# Fitting a nanobody to a charged and greasy helical surface

A binder at this site had to cover exposed hydrophobic side chains while accommodating the acidic and basic groups around them, which are costly to pull out of water. The target was a pyridoxamine 5'-phosphate oxidase family protein from Streptomycetaceae. All structures and binding effects described here were computed, not measured.

Target sequence: MTLRAEHLDRGSALDLLAFARTGRVIYTVAAMPAVWPSRFHVAAGGDVLLQTPADSGLAQAIGGTLVAFEADDVGRSDGTGWCVTLLGRAMVGAEDPATGTVEIRILPESVHGRRFALPAVA

Starting nanobody: QVQLQESGGGLVQPGGSLRLSCAASGSSLENNTVGWYRQAPGKQREPVAISVSEDFLTYAEPVKGRFTISRDNAQNKVYLQMNSLKPEDTAVYYCWLKERGDYAASWGQGTQVTVSS

Folding the sequences together gives this model.
């Protein structure tokens, strides 16, 4: 069975992103790529928001940098699904003293979405 | 001007089923994205289901396997079949439609779903 990969427009990609519960931040530490899985949500306007401990490697590394973020739904048994990847500047908020966490906000500069679909029946 | 009218809400016992309907006017469902969001008291509005096209559907994790979105393009309606309902599904359910090329969606007035013993 061969799936078709189709590009999604930015609006559809951002709409789909709201339907995932987890994603991953792709960032740079000491000139090496790193990946941080996290729960997240999407703010009005498309910004990606997540929480992490203020002393985490992620929080210490990413402020002001360009990062990637990816979320998807690709575990379906027939191989169909979608994925969304965006590039954006990461901003690290002030520590919440009650929880010891910071909010990371990723402002999407480019957004790429793909769907994986079965071919149309002739 | 796009107008959306939801119907089919009500009170149901846990484990029960409801089918929500949304009638659209002023725009065709064909080639447009449609979906359902919900808002429980004191909570932010959250996604439930989206249909980007007839064959491209996705669901929020809490409802996967229990809810099904579908369309009837001839009648210009979108549906949400809700099975195995739980008290945490209690919310106002909103239909929405986003026309191709628009940056903002149109919203319906909402229909109340209450799941209670």
């Amino acid at each position: 069975m061969t799936l078709r990969a189709e590009h999604l427009d930015r609006g559809s990609a951002l709409d789909l992103l709201a339907f995932a519960r987890t994603g991953r931040v792709i960032y740079t530490v000491a000139a090496m790529p790193a990946v941080w899985p996290s729960r997240f949500h999407v703010a009005a306007g498309g910004d990606v928001l997540l929480q992490t401990p203020a002393d985490s490697g992620l929080a210490q590394a990413i402020g002001g940098t360009l990062v990637a973020f990816e979320a998807d739904d690709v575990g379906r048994s027939d191989g169909t699904g979608w994925c969304v990847t965006l590039l954006g500047r990461a901003m690290v908020g002030a520590e919440d003293p009650a929880t010891g966490t910071v909010e990371i906000r990723i402002l999407p500069e480019s957004v790429h979405g793909r769907r994986f679909a079965l071919p149309a029946v002739a | 001007q796009v107008q959306l009218q939801e119907s089919g809400g009500g009170l149901v016992q846990p484990g029960g089923s409801l089918r929500l309907s949304c009638a659209a006017s002023g725009s065709s469902l064909e080639n447009n994205t449609v979906g359902w969001y919900r808002q429980a008291p004191g909570k932010q509005r959250e996604p439930v289901a989206i249909s980007v096209s007839e064959d491209f559907l996705t669901y929020a994790e809490p409802v996967k396997g229990r809810f099904t979105i579908s369309r009837d393009n001839a009648q210009n309606k979108v549906y949400l079949q809700m099975n195995s309902l739980k008290p945490e599904d209690t919310a106002v359910y909103y239909c929405w439609l986003k026309e191709r090329g628009d940056y903002a969606a149109s919203w319906g007035q909402g229909t109340q779903v209450t799941v209670s013993s």

Numbering runs sequentially along each chain, without an antibody scheme. Every mutation was made in the nanobody, on the best design so far, called the incumbent.

## Tyrosine in place of Thr33, asparagine in place of Asp55

With Tyr33 and Asn55 in place, predicted binding fell sharply. Thr33, in CDR1, had grazed the target's Ser12, while Asp55, in CDR2, had made a salt bridge and a backbone hydrogen bond with the target's Arg115. The mutant could not be placed reliably, so added bulk and lost charge were both suspects.

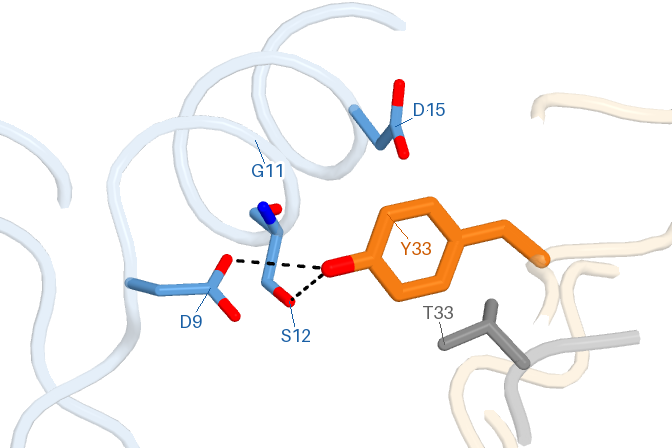
Tyrosine (orange) in place of Thr33 (gray), with target residues Asp9, Gly11, Ser12 and Asp15 in blue. Throughout, dashed lines are the polar contacts of just the one model drawn; the text goes by what most predictions agree on, which may be fewer bonds.

## Glutamine in place of Asp55

Carrying Gln55, the binder formed a weaker modelled interaction than the incumbent, and its position was uncertain. Glutamine can hydrogen-bond but is neutral and longer, so this single mutation suggested that the target's Arg115 favored a short, acidic partner.

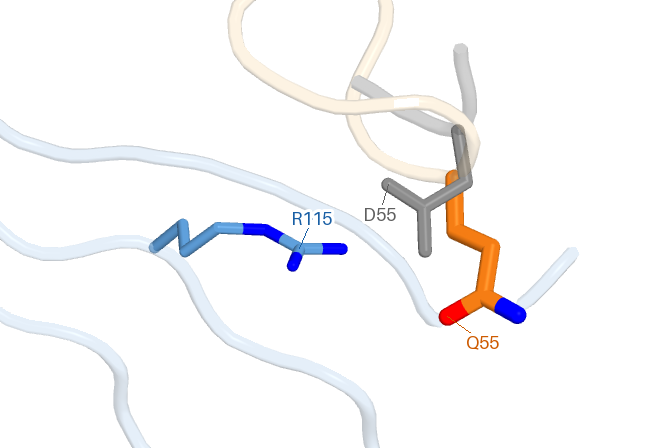
Glutamine in place of Asp55, with target Arg115.

## Threonine in place of Ser53, leucine in place of Trp96

This pair was a predicted loss for binding. Ser53, in CDR2, had only brushed the target's Arg115, whereas Trp96, in CDR3, had rested against the target's Asp15. Losing the broad ring was a plausible cause, but no dependable structure emerged to check it.

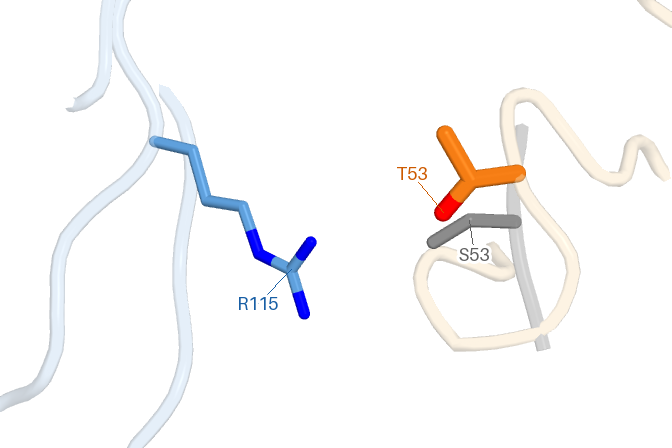
Threonine in place of Ser53, with target Arg115.

## Methionine in place of Asp55, leucine in place of Thr58, arginine in place of Tyr59

Our model estimated that these CDR2 mutations greatly diminished binding, and it found no convincing arrangement. Methionine could not keep the salt bridge, nor leucine the hydrogen bonds from Thr58 to the target's Asp73 and Trp82. Tyr59 had merely skimmed the target's Phe19. Blame could not be apportioned.

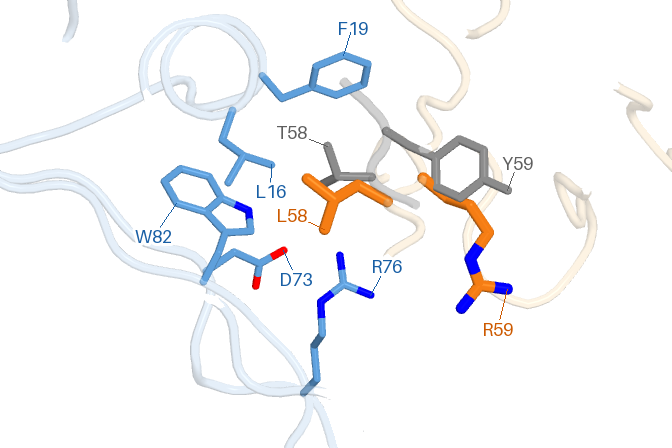
Leucine in place of Thr58 and arginine in place of Tyr59, with target Leu16, Phe19, Asp73, Arg76 and Trp82.

## Leucine in place of Thr33, tryptophan in place of Tyr59

The change to Leu33 and Trp59 seemed to hurt badly in the prediction. Both enlarged side chains that had made only marginal contact, with the target's Ser12 and Phe19 respectively. Crowding was possible, though the complex was too uncertain to show it.

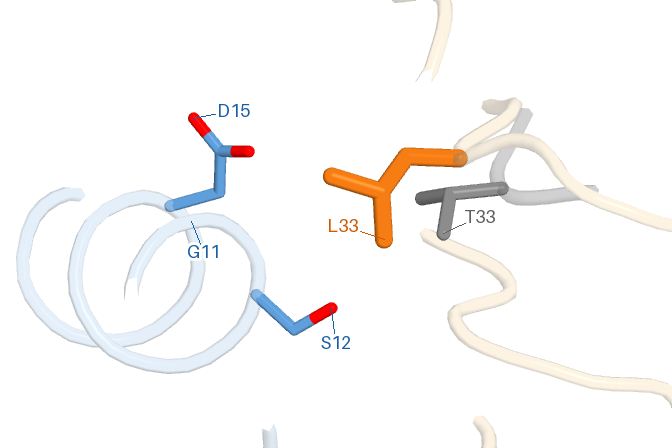
Leucine in place of Thr33, with target Gly11, Ser12 and Asp15.

## Valine in place of Leu29, valine in place of Thr58, lysine in place of Arg100

With these three mutations, predicted binding improved, making this the incumbent. Positions 29 (CDR1) and 100 (CDR3) had no persistent target contact before or after. Val58 gave up threonine's hydrogen bonds but still packed against the target's Leu16 and Phe19. Valine has threonine's shape with a methyl for the hydroxyl, which may have suited these greasy neighbors, although its contribution was not isolated.

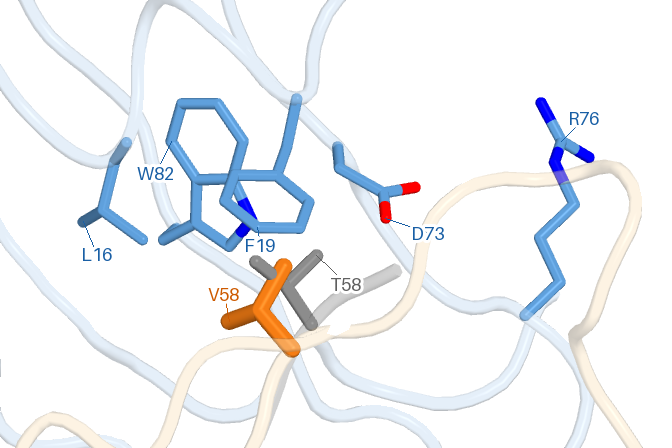
Valine in place of Thr58, with target Leu16, Phe19, Asp73, Arg76 and Trp82.

## Serine in place of Asp55, glycine in place of Val58, leucine in place of Tyr59

With this trio in place, computed binding fell. Ser55 touched the target's Arg115 without the salt bridge or backbone hydrogen bond. Gly58, lacking a side chain, hardly reached the target's Leu16 and Phe19, and Leu59 stayed peripheral. New packing by the binder's Val52 and Phe56 apparently did not compensate.

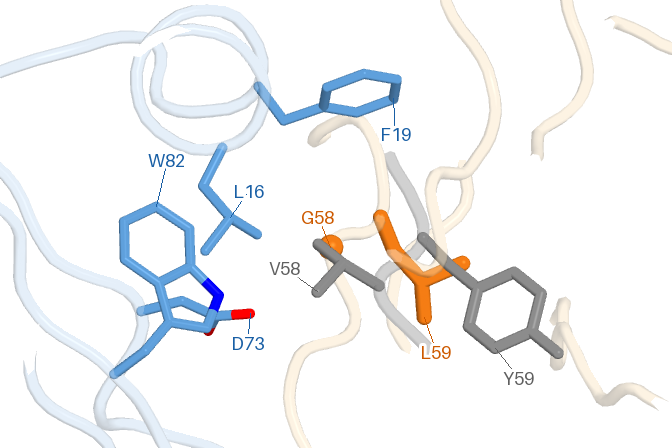
Glycine in place of Val58 and leucine in place of Tyr59, with target Leu16, Phe19, Asp73 and Trp82.

## Glutamate in place of Tyr103, serine in place of Ala104

Carrying these CDR3 mutations, the binder formed a stronger predicted interaction and became the incumbent. Tyr103 had packed on the target's Gly45 and hydrogen-bonded to its backbone; Glu103 instead made a salt bridge with the target's Arg10. Position 104 stayed out of steady contact, making the charge pair the likelier explanation.

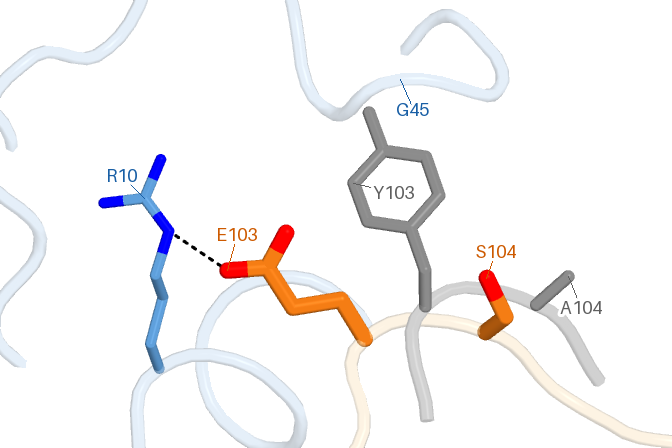
Glutamate in place of Tyr103 and serine in place of Ala104, with target Arg10 and Gly45.

## Tryptophan in place of Ile50

Trp50 was a large predicted loss for binding. Ile50, in CDR2, had packed on the target's Asp15 and Phe19, and tryptophan added Leu16. However, the binder's Phe56 lost its own contact with Leu16, and its Leu57 and Glu61 let go of the target's Arg76 and Arg21. The big ring probably gained its contact by displacing its neighbors.

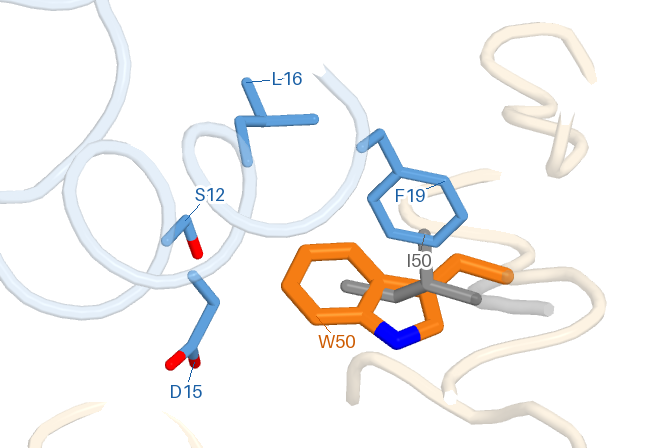
Tryptophan in place of Ile50, with target Ser12, Asp15, Leu16 and Phe19.

## Isoleucine in place of Thr33, aspartate in place of Lys100

Our model estimated that this pair diminished binding severely. Ile33 only grazed the target's Ser12. Lys100 had lain at the edge of the target's Asp9, so Asp100 brought two negative charges together, a likely source of repulsion. The binder's Glu103 also lost its salt bridge.

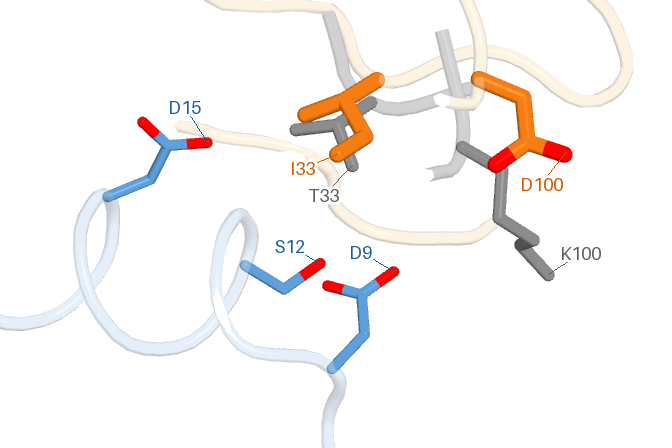
Isoleucine in place of Thr33 and aspartate in place of Lys100, with target Asp9, Ser12 and Asp15.

## Alanine in place of Phe56

The Ala56 change seemed to hurt modelled binding greatly, leaving no trustworthy complex. Phe56, in CDR2, had packed against the target's Leu8, Leu16, Trp82 and Arg115. A methyl group cannot span that surface, so the ring was probably an anchor.

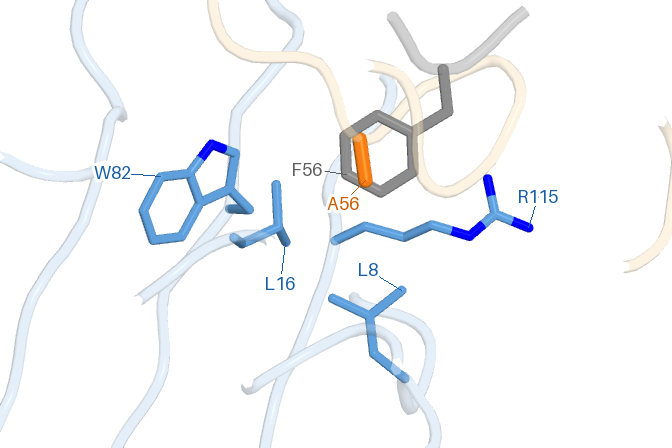
Alanine in place of Phe56, with target Leu8, Leu16, Trp82 and Arg115.

## Isoleucine in place of Gly101, asparagine in place of Asp102, glutamate in place of Ala105

With these CDR3 mutations, predicted binding held about steady, and the incumbent stayed. None of the new residues engaged the target consistently. Gly101's backbone hydrogen bond to the target's Asp9 disappeared, as did Glu103's salt bridge. The contacts did not explain why this cost so little.

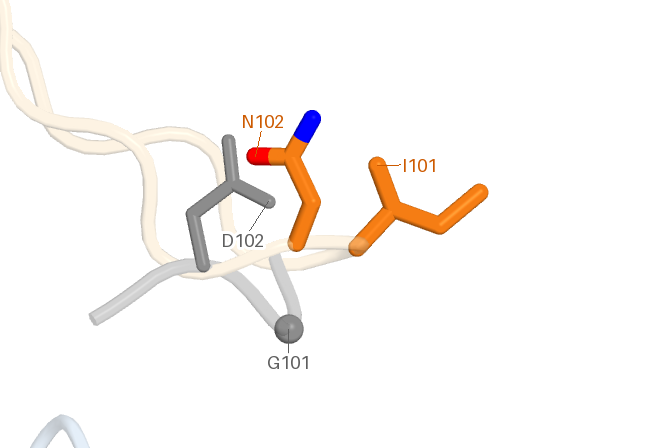
Isoleucine in place of Gly101 and asparagine in place of Asp102, with the old binder overlaid on the new pose and no target residue near enough to draw.

## Threonine in place of Ser53, proline in place of Phe56, proline in place of Val58

With these in place, predicted binding fell steeply. The binder shifted, and although Thr53 hydrogen-bonded to the target's Arg115, the prolines lost the hydrophobic packing of Phe56 and Val58. Backbone hydrogen bonds from the binder's Asp55 and Leu57 also vanished, perhaps because proline's rigid ring distorted CDR2.

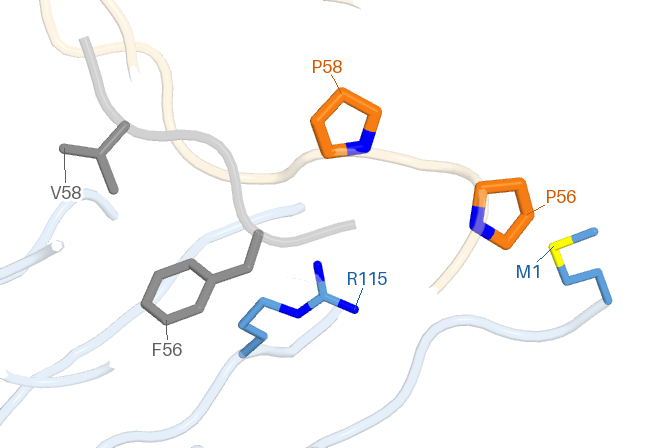
Prolines in place of Phe56 and Val58, with target Met1 and Arg115 and the old binder overlaid on the new pose.

## Phenylalanine in place of Tyr59, glycine in place of Lys98

Carrying Phe59 and Gly98, the binder formed a weaker computed interaction than the incumbent. Phe59 skimmed the target's Phe19 just as tyrosine had. Gly98, in CDR3, lost lysine's packing and salt bridge with the target's Asp15, the more probable cause.

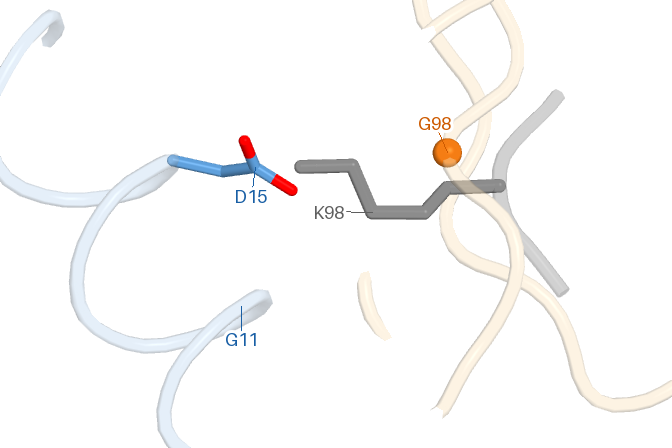
Glycine in place of Lys98, with target Gly11 and Asp15.

## Arginine in place of Lys98

Arg98 was a predicted gain for binding and was carried forward. It kept the packing and salt bridge with the target's Asp15 and also reached the target's Gly11. Its broad, flat guanidinium group may have covered this helix better than lysine's tip. The gain came despite losing the salt bridge from the binder's Glu103.

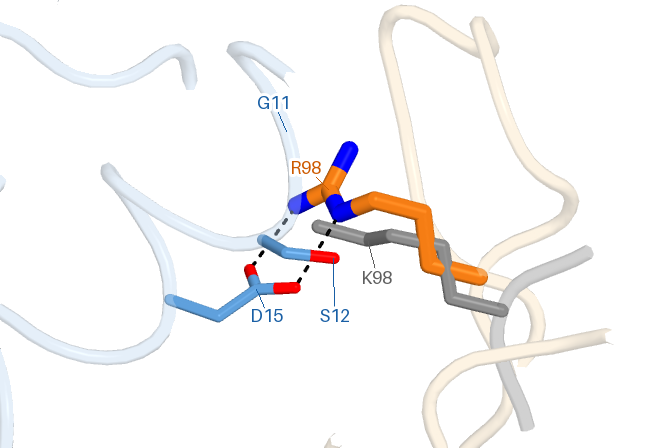
Arginine in place of Lys98, with target Gly11, Ser12 and Asp15.

## Threonine in place of Gly101, glutamine in place of Ala105

Our model estimated that this pair boosted binding, and it became the incumbent. Neither new residue contacted the target steadily, but the binder's Glu103 regained the target's Arg10 and packed on Gly11, while its framework Ala60 met the target's Phe19. The benefit was presumably indirect, perhaps through loop shape.

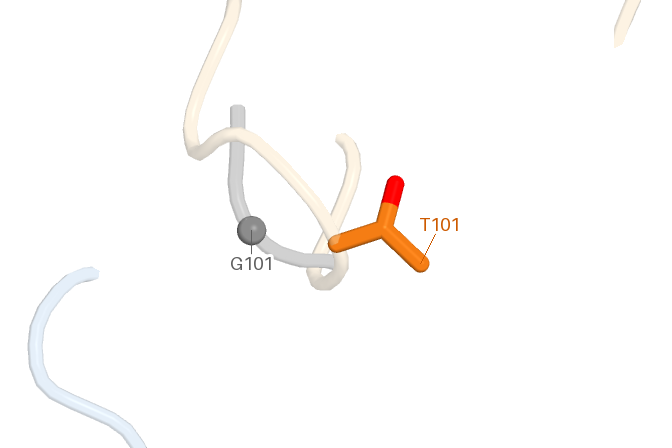
Threonine in place of Gly101, with the old binder overlaid on the new pose and no target residue near enough to draw.

## Lysine in place of Arg98, tyrosine in place of Glu103

This double reversion seemed to hurt predicted binding greatly. Lys98 still paired with the target's Asp15 but no longer reached Gly11, while Tyr103 touched Gly11 but lost Arg10. The binder's Thr33, Ile50 and Lys100 also shed contacts, suggesting a wider loosening along the helix.

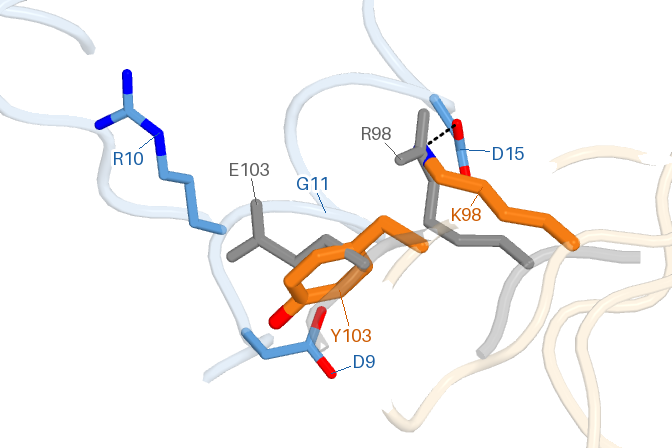
Lysine in place of Arg98 and tyrosine in place of Glu103, with target Asp9, Arg10, Gly11 and Asp15.

## What the target wants from a binder

The best design carried Val29, Val58, Arg98, Lys100, Thr101, Glu103, Ser104 and Gln105. Its interface was confidently modelled, and its predicted binding was far better than the starting nanobody's.

Final nanobody: QVQLQESGGGLVQPGGSLRLSCAASGSSVENNTVGWYRQAPGKQREPVAISVSEDFLVYAEPVKGRFTISRDNAQNKVYLQMNSLKPEDTAVYYCWLREKTDESQSWGQGTQVTVSS

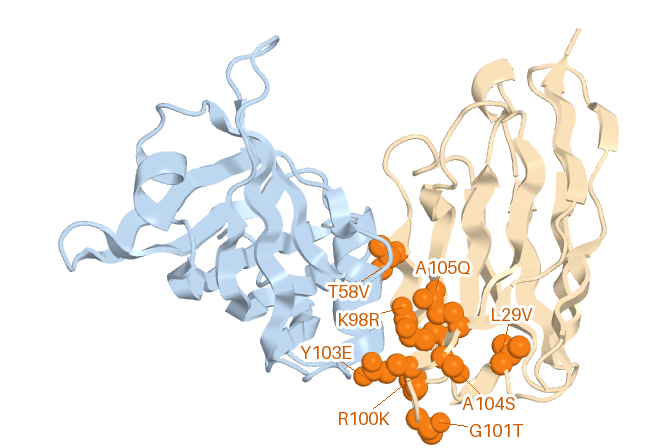
The whole final complex, with the target pale blue, the binder pale orange and side chains that differ from the start as orange spheres.

The predictions favored a closely fitted hydrophobic center: an aromatic ring at binder position 56 against the target's Leu8, Leu16 and Trp82, with compact, branched Ile50 and Val58 over the target's Phe19. Around it they favored complementary charges, with the binder's Asp55 facing Arg115, Arg98 facing Asp15 and, less decisively, Glu103 facing Arg10. The final model also kept the binder's Trp96 against Asp15 and its Lys64 paired with Asp73.

They disfavored tryptophan at binder position 50, removing the ring at 56 and neutralizing 55. On weaker evidence, from combined mutations, they also argued against larger residues at 33, prolines in CDR2, glycine at 58 or 98, and an acid at 100 beside the target's Asp9.